# Fitting a nanobody to the charged, loop-rich surface of OGG1

A surface that mixes lysines and arginines with an asparagine-rich loop and scattered nonpolar side chains poses an awkward problem: a binder has to cover it while compensating every polar group it takes out of water. Here that surface belonged to the N-glycosylase/DNA lyase OGG1 of Arabidopsis thaliana, and the binder was a nanobody. All structures and binding effects below were predicted, not measured, and may be mistaken.

OGG1 sequence: MKRPRPTSQPSISSTVKPPLSPPVTPILKQKLHRTGTPKWFPLKLTHTELTLPLTFPTGQTFRWKKTGAIQYSGTIGPHLVSLRQRPGDDAVSYCVHCSTSPKSAELALLDFLNAEISLAELWSDFSKKDPRFGELARHLRGARVLRQDPLECLIQFLCSSNNNIARITKMVDFVSSLGLHLGDIDGFEFHQFPSLDRLSRVSEEEFRKAGFGYRAKYITGTVNALQAKPGGGNEWLLSLRKVELQEAVAALCTLPGVGPKVAACIALFSLDQHSAIPVDTHVWQIATNYLLPDLAGAKLTPKLHGRVAEAFVSKYGEYAGWAQTLLFIAELPAQKTLLQSFSQPINKLDESAEVNETSCDTLKP

Starting nanobody: QVQLVESGGGLVQPGGSLRLSCAASGFTFSSYDMTWVRQAPGKGPEWIATIGTAGDTMRDDSTKGRFTISRDNAKNTLYLQMTSLKPEDTALYYCAKEGYSDSSDYEPFDYRGPGTQVTVSS

Predicted structure:
Amino acid sequence: MKRPRPTSQPSISSTVKPPLSPPVTPILKQKLHRTGTPKWFPLKLTHTELTLPLTFPTGQTFRWKKTGAIQYSGTIGPHLVSLRQRPGDDAVSYCVHCSTSPKSAELALLDFLNAEISLAELWSDFSKKDPRFGELARHLRGARVLRQDPLECLIQFLCSSNNNIARITKMVDFVSSLGLHLGDIDGFEFHQFPSLDRLSRVSEEEFRKAGFGYRAKYITGTVNALQAKPGGGNEWLLSLRKVELQEAVAALCTLPGVGPKVAACIALFSLDQHSAIPVDTHVWQIATNYLLPDLAGAKLTPKLHGRVAEAFVSKYGEYAGWAQTLLFIAELPAQKTLLQSFSQPINKLDESAEVNETSCDTLKP
Amino acid sequence: QVQLVESGGGLVQPGGSLRLSCAASGFTFSSYDMTWVRQAPGKGPEWIATIGTAGDTMRDDSTKGRFTISRDNAKNTLYLQMTSLKPEDTALYYCAKEGYSDSSDYEPFDYRGPGTQVTVSS
């Protein structure tokens, strides 16, 4: 009896994977160039504009892997790239392992990182509107919102409903394995995300056998719905970048398995909808603590989802989704522990009678 | 009324084996995916494995090769076969019926049982 690839690492050979992978040699059609000894180049983003641990392992993507102590790797279309941040370096560095061209890979990477949006400018604006944001931002610089491919983002977040990170990651790895293999880094296989056509050749039964549970029906149903769109499903998804947020969310919610939270994730992380707020239990707690204290203790309902989203937009403006992303990251266990180590109790409670155990005349480690 | 009752836990030495059972009633068992979760003292819930209606499975890598999820739809029972047990496996183990949802984290597992304690120590 074979199960969907629950090994200690993804199977490189994928002999137990579905046999539906196309036999065609996509490399010839895409003219891919592979690099045996990659060169590293500076990216035009400093540590204050991009911090890898605050951007990639934070739940906005499940396709990027930590491939070294200071290195993350992933794919963007046909490009396989790595990023690293050396202590003491001003700029993040990147290298290209596979691409249609080095220039195309660089442009795709900058687009994927939303590099034309300045975090320094956004953080300044948010800090003026909310001093607590300013306090967090001093310690959590470089938490970017990515600009993912809409189909890739949609399928990843269909896997996320009522699910845990470990299981989501295994599901997304299976879906990724349906695409063109681009290379291996640090024991991980990297694939170009499969096309809509390739996804349409995987049955609900095949997804169920791979361990997707009831989500198998939603994925196949959504793929079928997208294939039925006049002009094509990828084009339909891309068109949602050009409409108002409410219209984009309504359109996404017509897809099987897409509710308000999943729609907001897709909108924020792939559709340039910078005011979208994916409301989960952490965001709900943040909202009731910060913005809507009269709702503390209440249960999150679909109606209250909209009120939370409106509260964030009212507070932070058209980039409220970026502000919410930082506030969410600040509540993650790793970042929460780090933030506590930077804080001095007296500074946090200047209006209270906190007692300083020393003279307060020197910095303490 | 949906009911899930776990059994088969207990004290076991490192390297030992246990088979946990989850007796289900109050719903059409064969129509739902079923999940084992564990929770150690002071830690959050940890997903172990899920088994689908057709017997398809997915499991967490941390217990790979040691834990096997299975189901008997005729007996309305979910199983977890545990082998090569380690002290780190000490936890409350419970089963959960998965809900169907097209949205979000405010729709938790429909139901879970009270759990059965597994303690691995010499």

Numbering runs sequentially along each chain, without an antibody scheme. Substitutions were always in the nanobody, and each variant was built from and compared with the baseline, the best design up to that point.

## The middle of CDR3

E107L, replacing a CDR3 acid with a nonpolar side chain, was predicted to be neutral and was not kept. Neither it nor the starting nanobody could be placed reliably on OGG1, leaving no contacts to interpret.

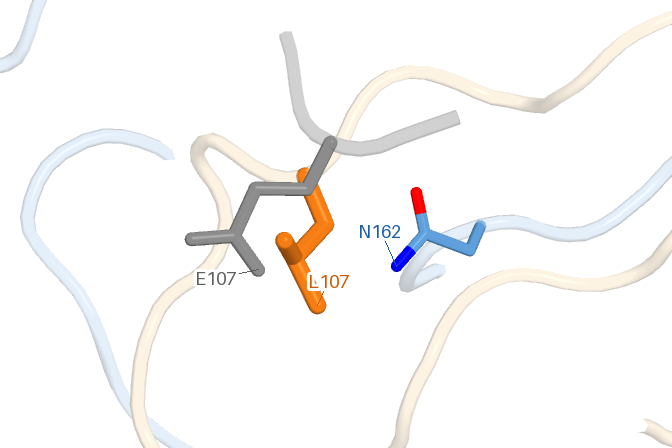
E107L near OGG1's N162, with the old side chain gray, the new one orange and the target blue. Here and below, any dashes link polar atoms that lie close in one sampled model; the text goes by what most predictions agree on, which may be fewer bonds.

S101F was predicted to be beneficial and became the baseline. A defined pose emerged, with F101 against OGG1's S161, Y214, Y218 and G257 and a backbone hydrogen bond to Y218. The ring probably supplied a packing surface that serine lacked.

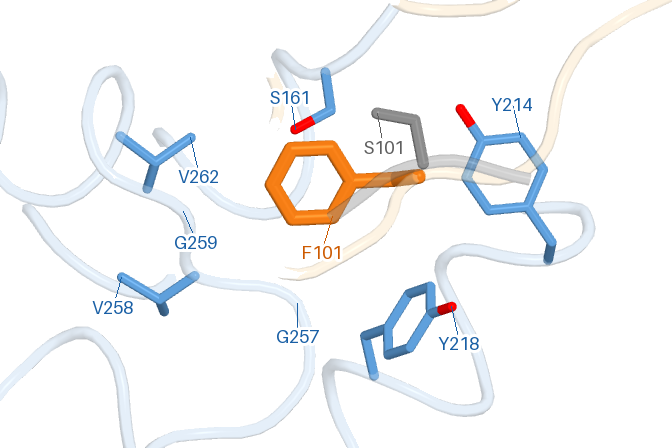
S101F among OGG1's S161, Y214, Y218 and G257.

F101Y+S103T was predicted to be strongly deleterious and was dropped. Before, F101 had been well packed and S103 had grazed OGG1's V258 to P260; afterward, no reliable pose remained. Either the added hydroxyl or the branched threonine may have fitted poorly.

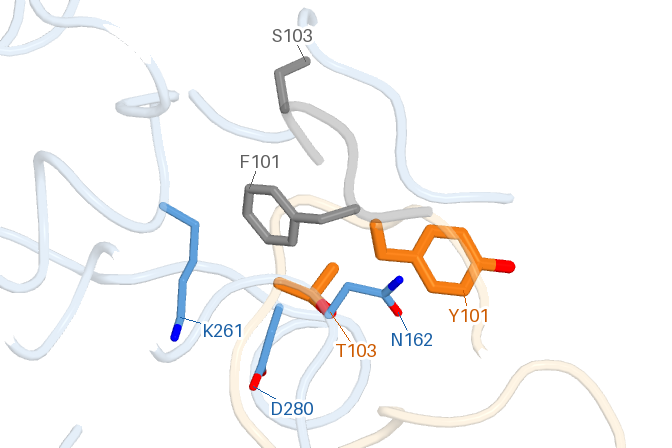
F101Y+S103T near OGG1's N162, K261 and D280, with the old binder laid onto the new pose.

D33E+S103F, predicted to be helpful, was carried forward. In a shifted pose, the longer CDR1 acid kept its salt bridge to OGG1's R167 and also reached R215, while F103 met the target's I165 and F328. These gains apparently outweighed the loss of the nanobody's E98 bridges to the same arginines.

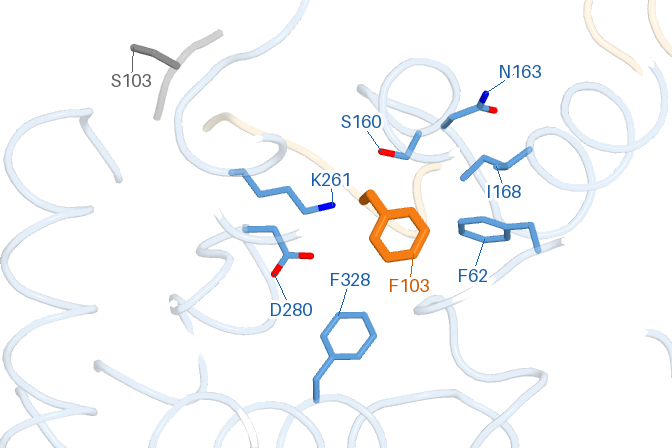
S103F near OGG1's F62, I168 and F328, with the old binder laid onto the new pose.

E98Q+F101S+S104D was predicted to be beneficial and was kept. E98 and F101 had by now no steady partners, whereas Q98 and S101 made backbone-mediated hydrogen bonds with OGG1's N162. D104 formed a salt bridge with the target's R3 and hydrogen bonds with S161 and K261. The pose moved again, bringing F103 onto the target's D280 and L300. Polar residues seemed to suit this loop, though none could be credited alone.

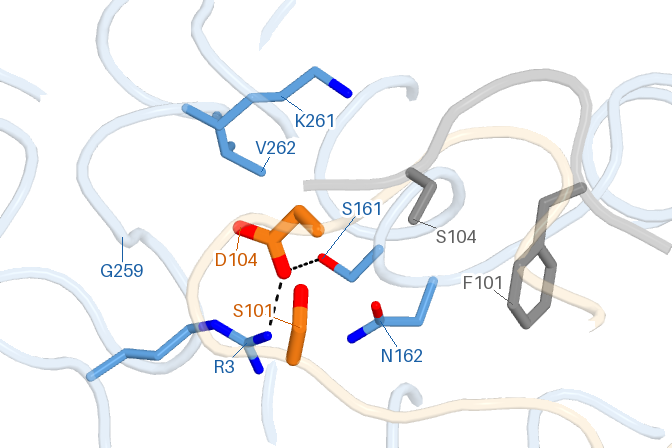
S104D and F101S near OGG1's R3, S161, N162 and K261, with the old binder laid onto the new pose.

## Position 103 and its neighbors

Q98N+D102Y+F103L was predicted to be harmful and was discarded. Y102 found OGG1's Y218 and G257 in a shifted pose, but the shorter N98 lost the bond to the target's N162. Where F103 had covered the target's D280, L300 to P302 and H305, leucine only brushed G259, suggesting that this patch preferred a broad ring.

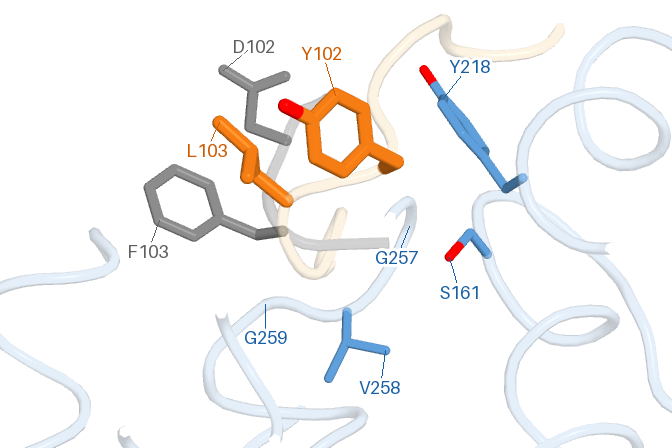
F103L and D102Y near OGG1's Y218, G257 and G259, with the old binder laid onto the new pose.

Q98E+F103S+D104S was predicted to be very harmful, so the baseline stood. The pose changed, E98 lacked the hydrogen bond to OGG1's N162, S103 abandoned the phenylalanine's patch, and S104 held nothing steadily. Losing packing and polar anchors together probably explained the large effect.

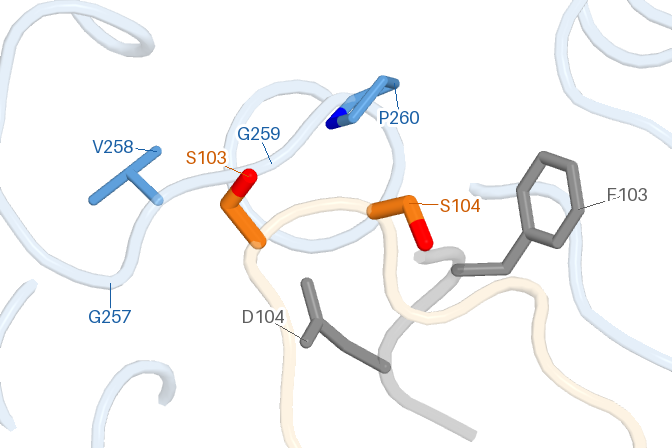
F103S and D104S near OGG1's G257 to P260, with the old binder laid onto the new pose.

## CDR2, the framework and the length of CDR3

R59D+Y106V+P108H was predicted to be deleterious, with some doubt, and was not adopted. Position 59 in CDR2 retained its backbone bond to OGG1's K170. Y106 had packed against the target's G59, F62 and F328, with backbone bonds to D280 and H282, but valine reached only I168. H108 also lost most of proline's contact with the target's N162 and N163. The CDR3 changes therefore looked the likelier cause.

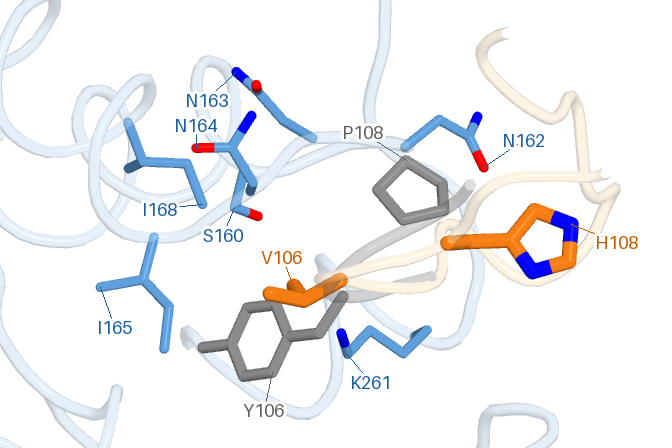
Y106V and P108H near OGG1's N162, N163 and I168.

R59Y+T63V+K97R+Y100H was predicted to be helpful and became the baseline. The contacts did not explain why. Y59 merely grazed OGG1's K170, framework V63 and CDR3 R97 had no steady partners, and H100 kept the target's Y214 while losing R5 and P6.

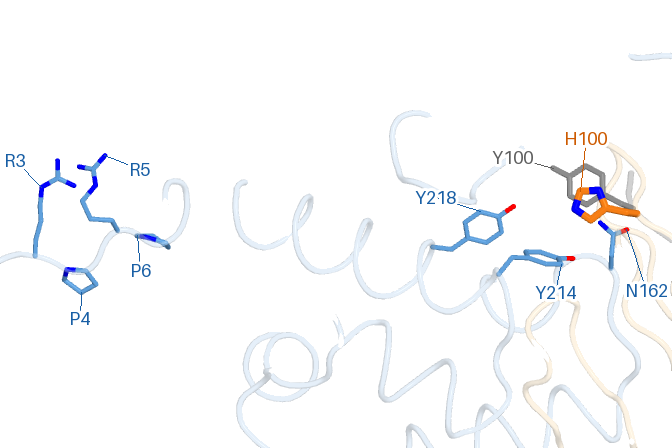
Y100H near OGG1's R5, P6 and Y214.

G99A+D102E+D104G was predicted to be neutral and was left behind. A99, like glycine, only skimmed OGG1's N162, and E102 gained contact with P302. G104 gave up packing on the target's S161 and V262 but kept the backbone bond to K261, hinting that the aspartate side chain was dispensable.

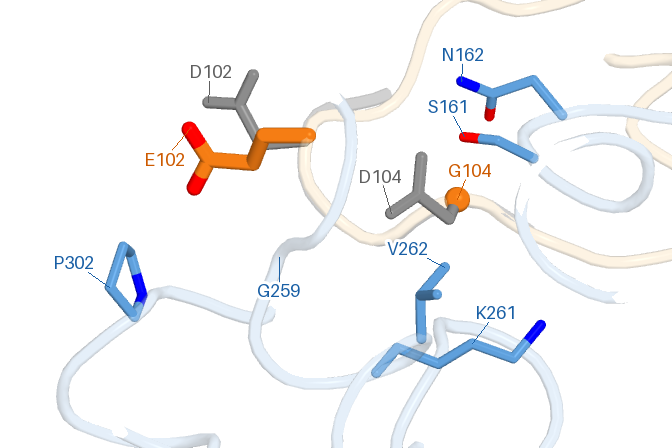
D104G and D102E near OGG1's S161, K261, V262 and P302.

T35N+V63T+D104G was predicted to be deleterious and was rejected. N35 in CDR1 scarcely reached OGG1's N164, position 63 stayed unengaged, and G104 again held the target's K261. However, the pose shifted, and F103 lost the target's D280 and L300. Since D104G had just been tolerated, its companions were the likelier culprits.

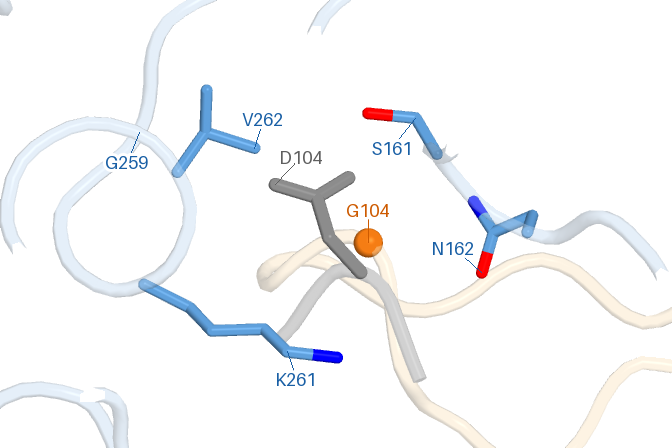
D104G near OGG1's S161, K261 and V262.

Y111V, at the end of CDR3, was predicted to be harmful and was not kept. Neither side chain steadily touched OGG1, yet the pose moved, breaking the hydrogen bonds from Q98 and S101 to the target's N163 and N162. An indirect effect on this baseline's loop shape was plausible.

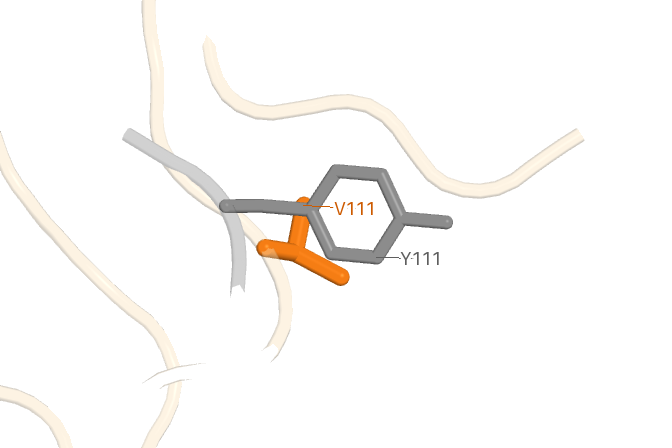
Y111V, with no OGG1 residue close enough to draw.

M58N+S101K+E107Q was predicted to be severely deleterious and was dropped. In CDR2, N58 traded methionine's packing on OGG1's K170 and M171 for hydrogen bonds to R167 and A210. As the pose shifted, K101 left the target's N162 for Y214, and Q107 lost glutamate's hold on the target's N163 to I165. The new bonds apparently could not repay that disruption.

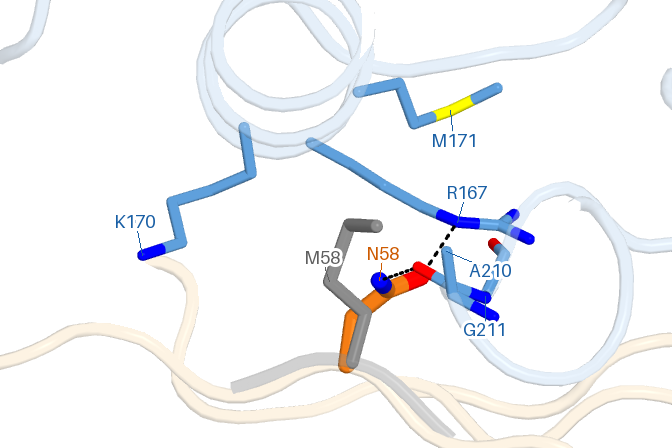
M58N near OGG1's R167, K170, M171, A210 and G211.

G52T+D104G was predicted to be slightly beneficial and was carried forward. Threonine gave CDR2 new packing against OGG1's G211 and G213, and the nanobody's D56 settled against the target's R208 and K209. G104 made only light contacts. Glycines leave their backbone accessible, so a compact side chain at 52 plausibly fitted this stretch of the target.

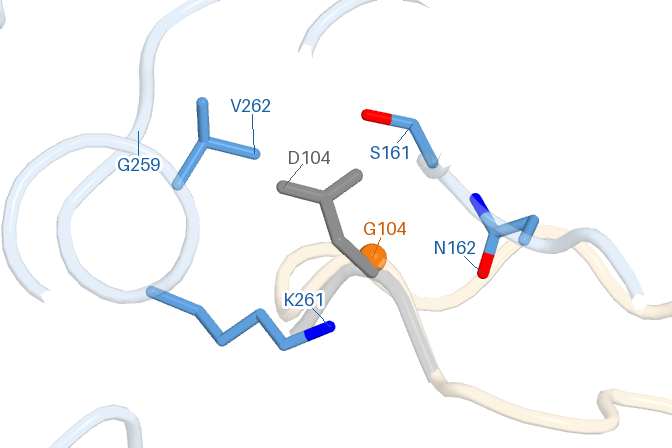
D104G near OGG1's S161, N162 and K261.

## Around positions 106 and 52

E33W+Y106W was predicted to be highly harmful and was discarded. E33 had paired with OGG1's R167 and R215, and Y106 had nestled among the target's F62, I165 and F328. With the tryptophans, no dependable pose remained. Lost charge pairing, excess bulk or both could have been responsible.

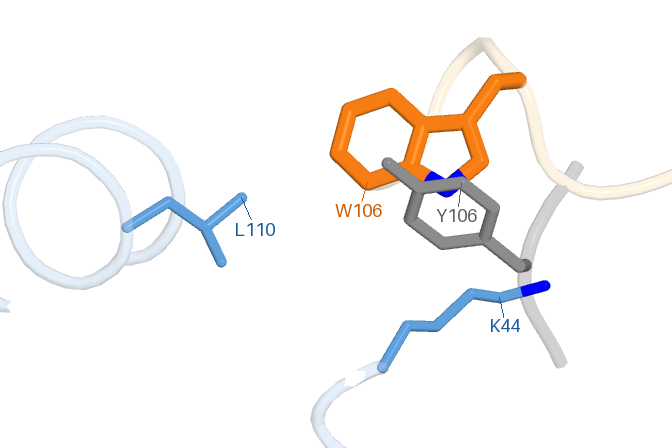
Y106W near OGG1's K44 and L110, with the old binder laid onto the new pose.

K64E+Y106F was predicted to be harmless but no improvement, so the baseline stayed. Framework position 64, previously unengaged, gained a salt bridge to OGG1's K170. F106 still lay against the target's F62 and F328, exchanging I165 for F157, S160 and I168. The tyrosine hydroxyl seemed unnecessary.

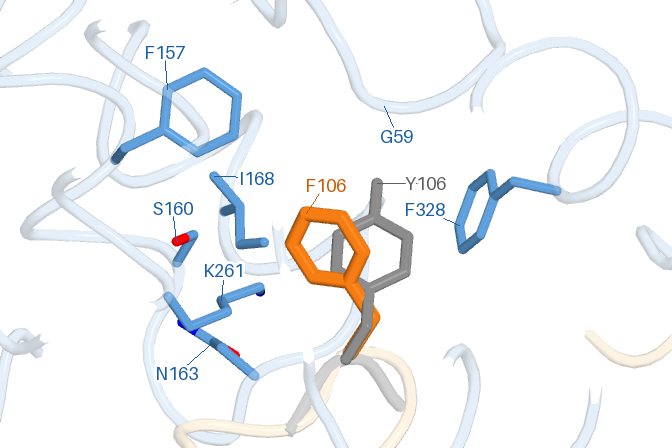
Y106F among OGG1's F157, S160, I168 and F328.

T52G+H100Q+D102E was predicted to be mildly deleterious and was not retained. Removing threonine erased its packing on OGG1's G211 and G213, and D56 left the target's R208 and K209. Q100 and E102 made only glancing contacts, which supported a modest role for T52.

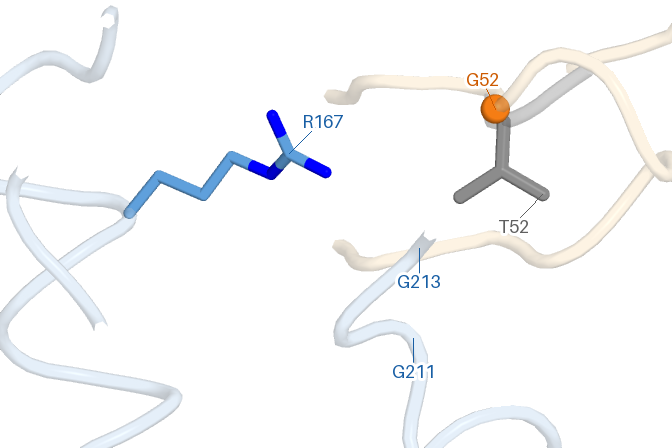
T52G near OGG1's R167, G211 and G213.

H100Q+Y106F+Y111V was predicted to be slightly helpful and was kept. Q100, like histidine, only grazed OGG1's N162, and position 111 remained without a steady partner. F106 preserved tyrosine's contacts and added the target's I168 and a backbone bond to H282. That may have contributed, but Y106F had earlier been part of a neutral variant and Y111V alone had been predicted to be harmful, so the effects probably depended on context.

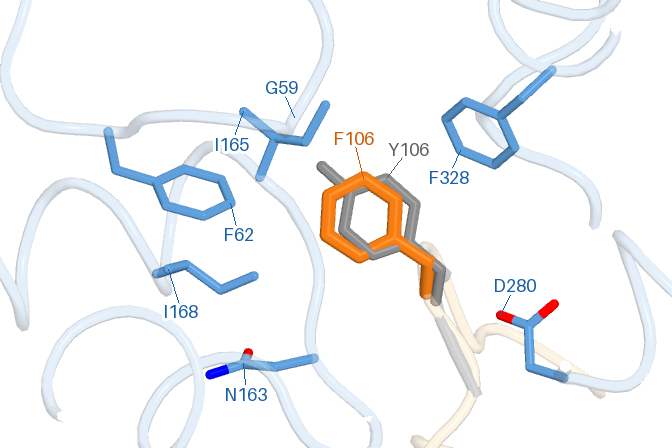
Y106F among OGG1's F62, I165, I168, D280 and F328.

## The interface as a whole

That last variant was the best overall, predicted to be far better than the start and to have a well-defined interface. It carried D33E+G52T+R59Y+T63V+K97R+E98Q+Y100Q+S103F+S104G+Y106F+Y111V, with position 101 back at serine.

Final nanobody: QVQLVESGGGLVQPGGSLRLSCAASGFTFSSYEMTWVRQAPGKGPEWIATITTAGDTMYDDSVKGRFTISRDNAKNTLYLQMTSLKPEDTALYYCARQGQSDFGDFEPFDVRGPGTQVTVSS

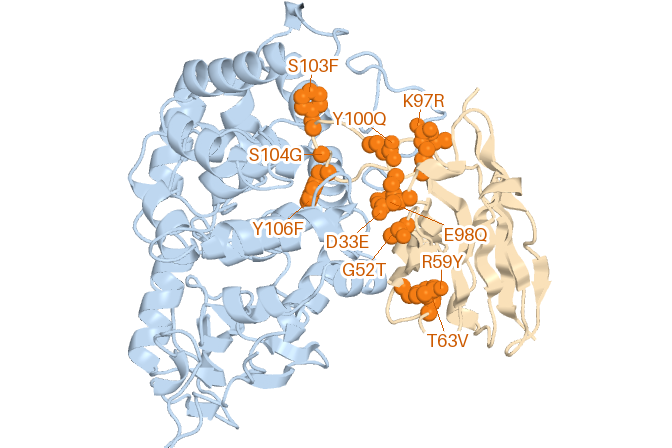
The final complex, with OGG1 pale blue, the nanobody pale orange and side chains that differ from the start as orange spheres.

The predictions favored aromatic anchors in CDR3: phenylalanine at 103 against OGG1's L300 to P302 and H305, and phenylalanine or tyrosine at 106 against its F62, I165 and F328. Around them, the nanobody's Q98, S101, D105 and E107 hydrogen-bonded to the target's asparagine loop, largely through backbone atoms, while P108 and F109 packed alongside. Glycine sufficed at 104.

Outside CDR3, the models favored glutamate at 33 to reach OGG1's R167 and R215, a compact threonine at 52 against its G211 and G213, and methionine at 58 over its K170 and M171. The nanobody's W47 and D61 also engaged the target's K170, though neither was varied.

The predictions disfavored variants that shrank the rings at 103 or 106, put tryptophans at 33 and 106, or pulled CDR3 off the asparagine loop. Most of those substitutions came in groups, so the warnings apply most firmly to the combinations tried.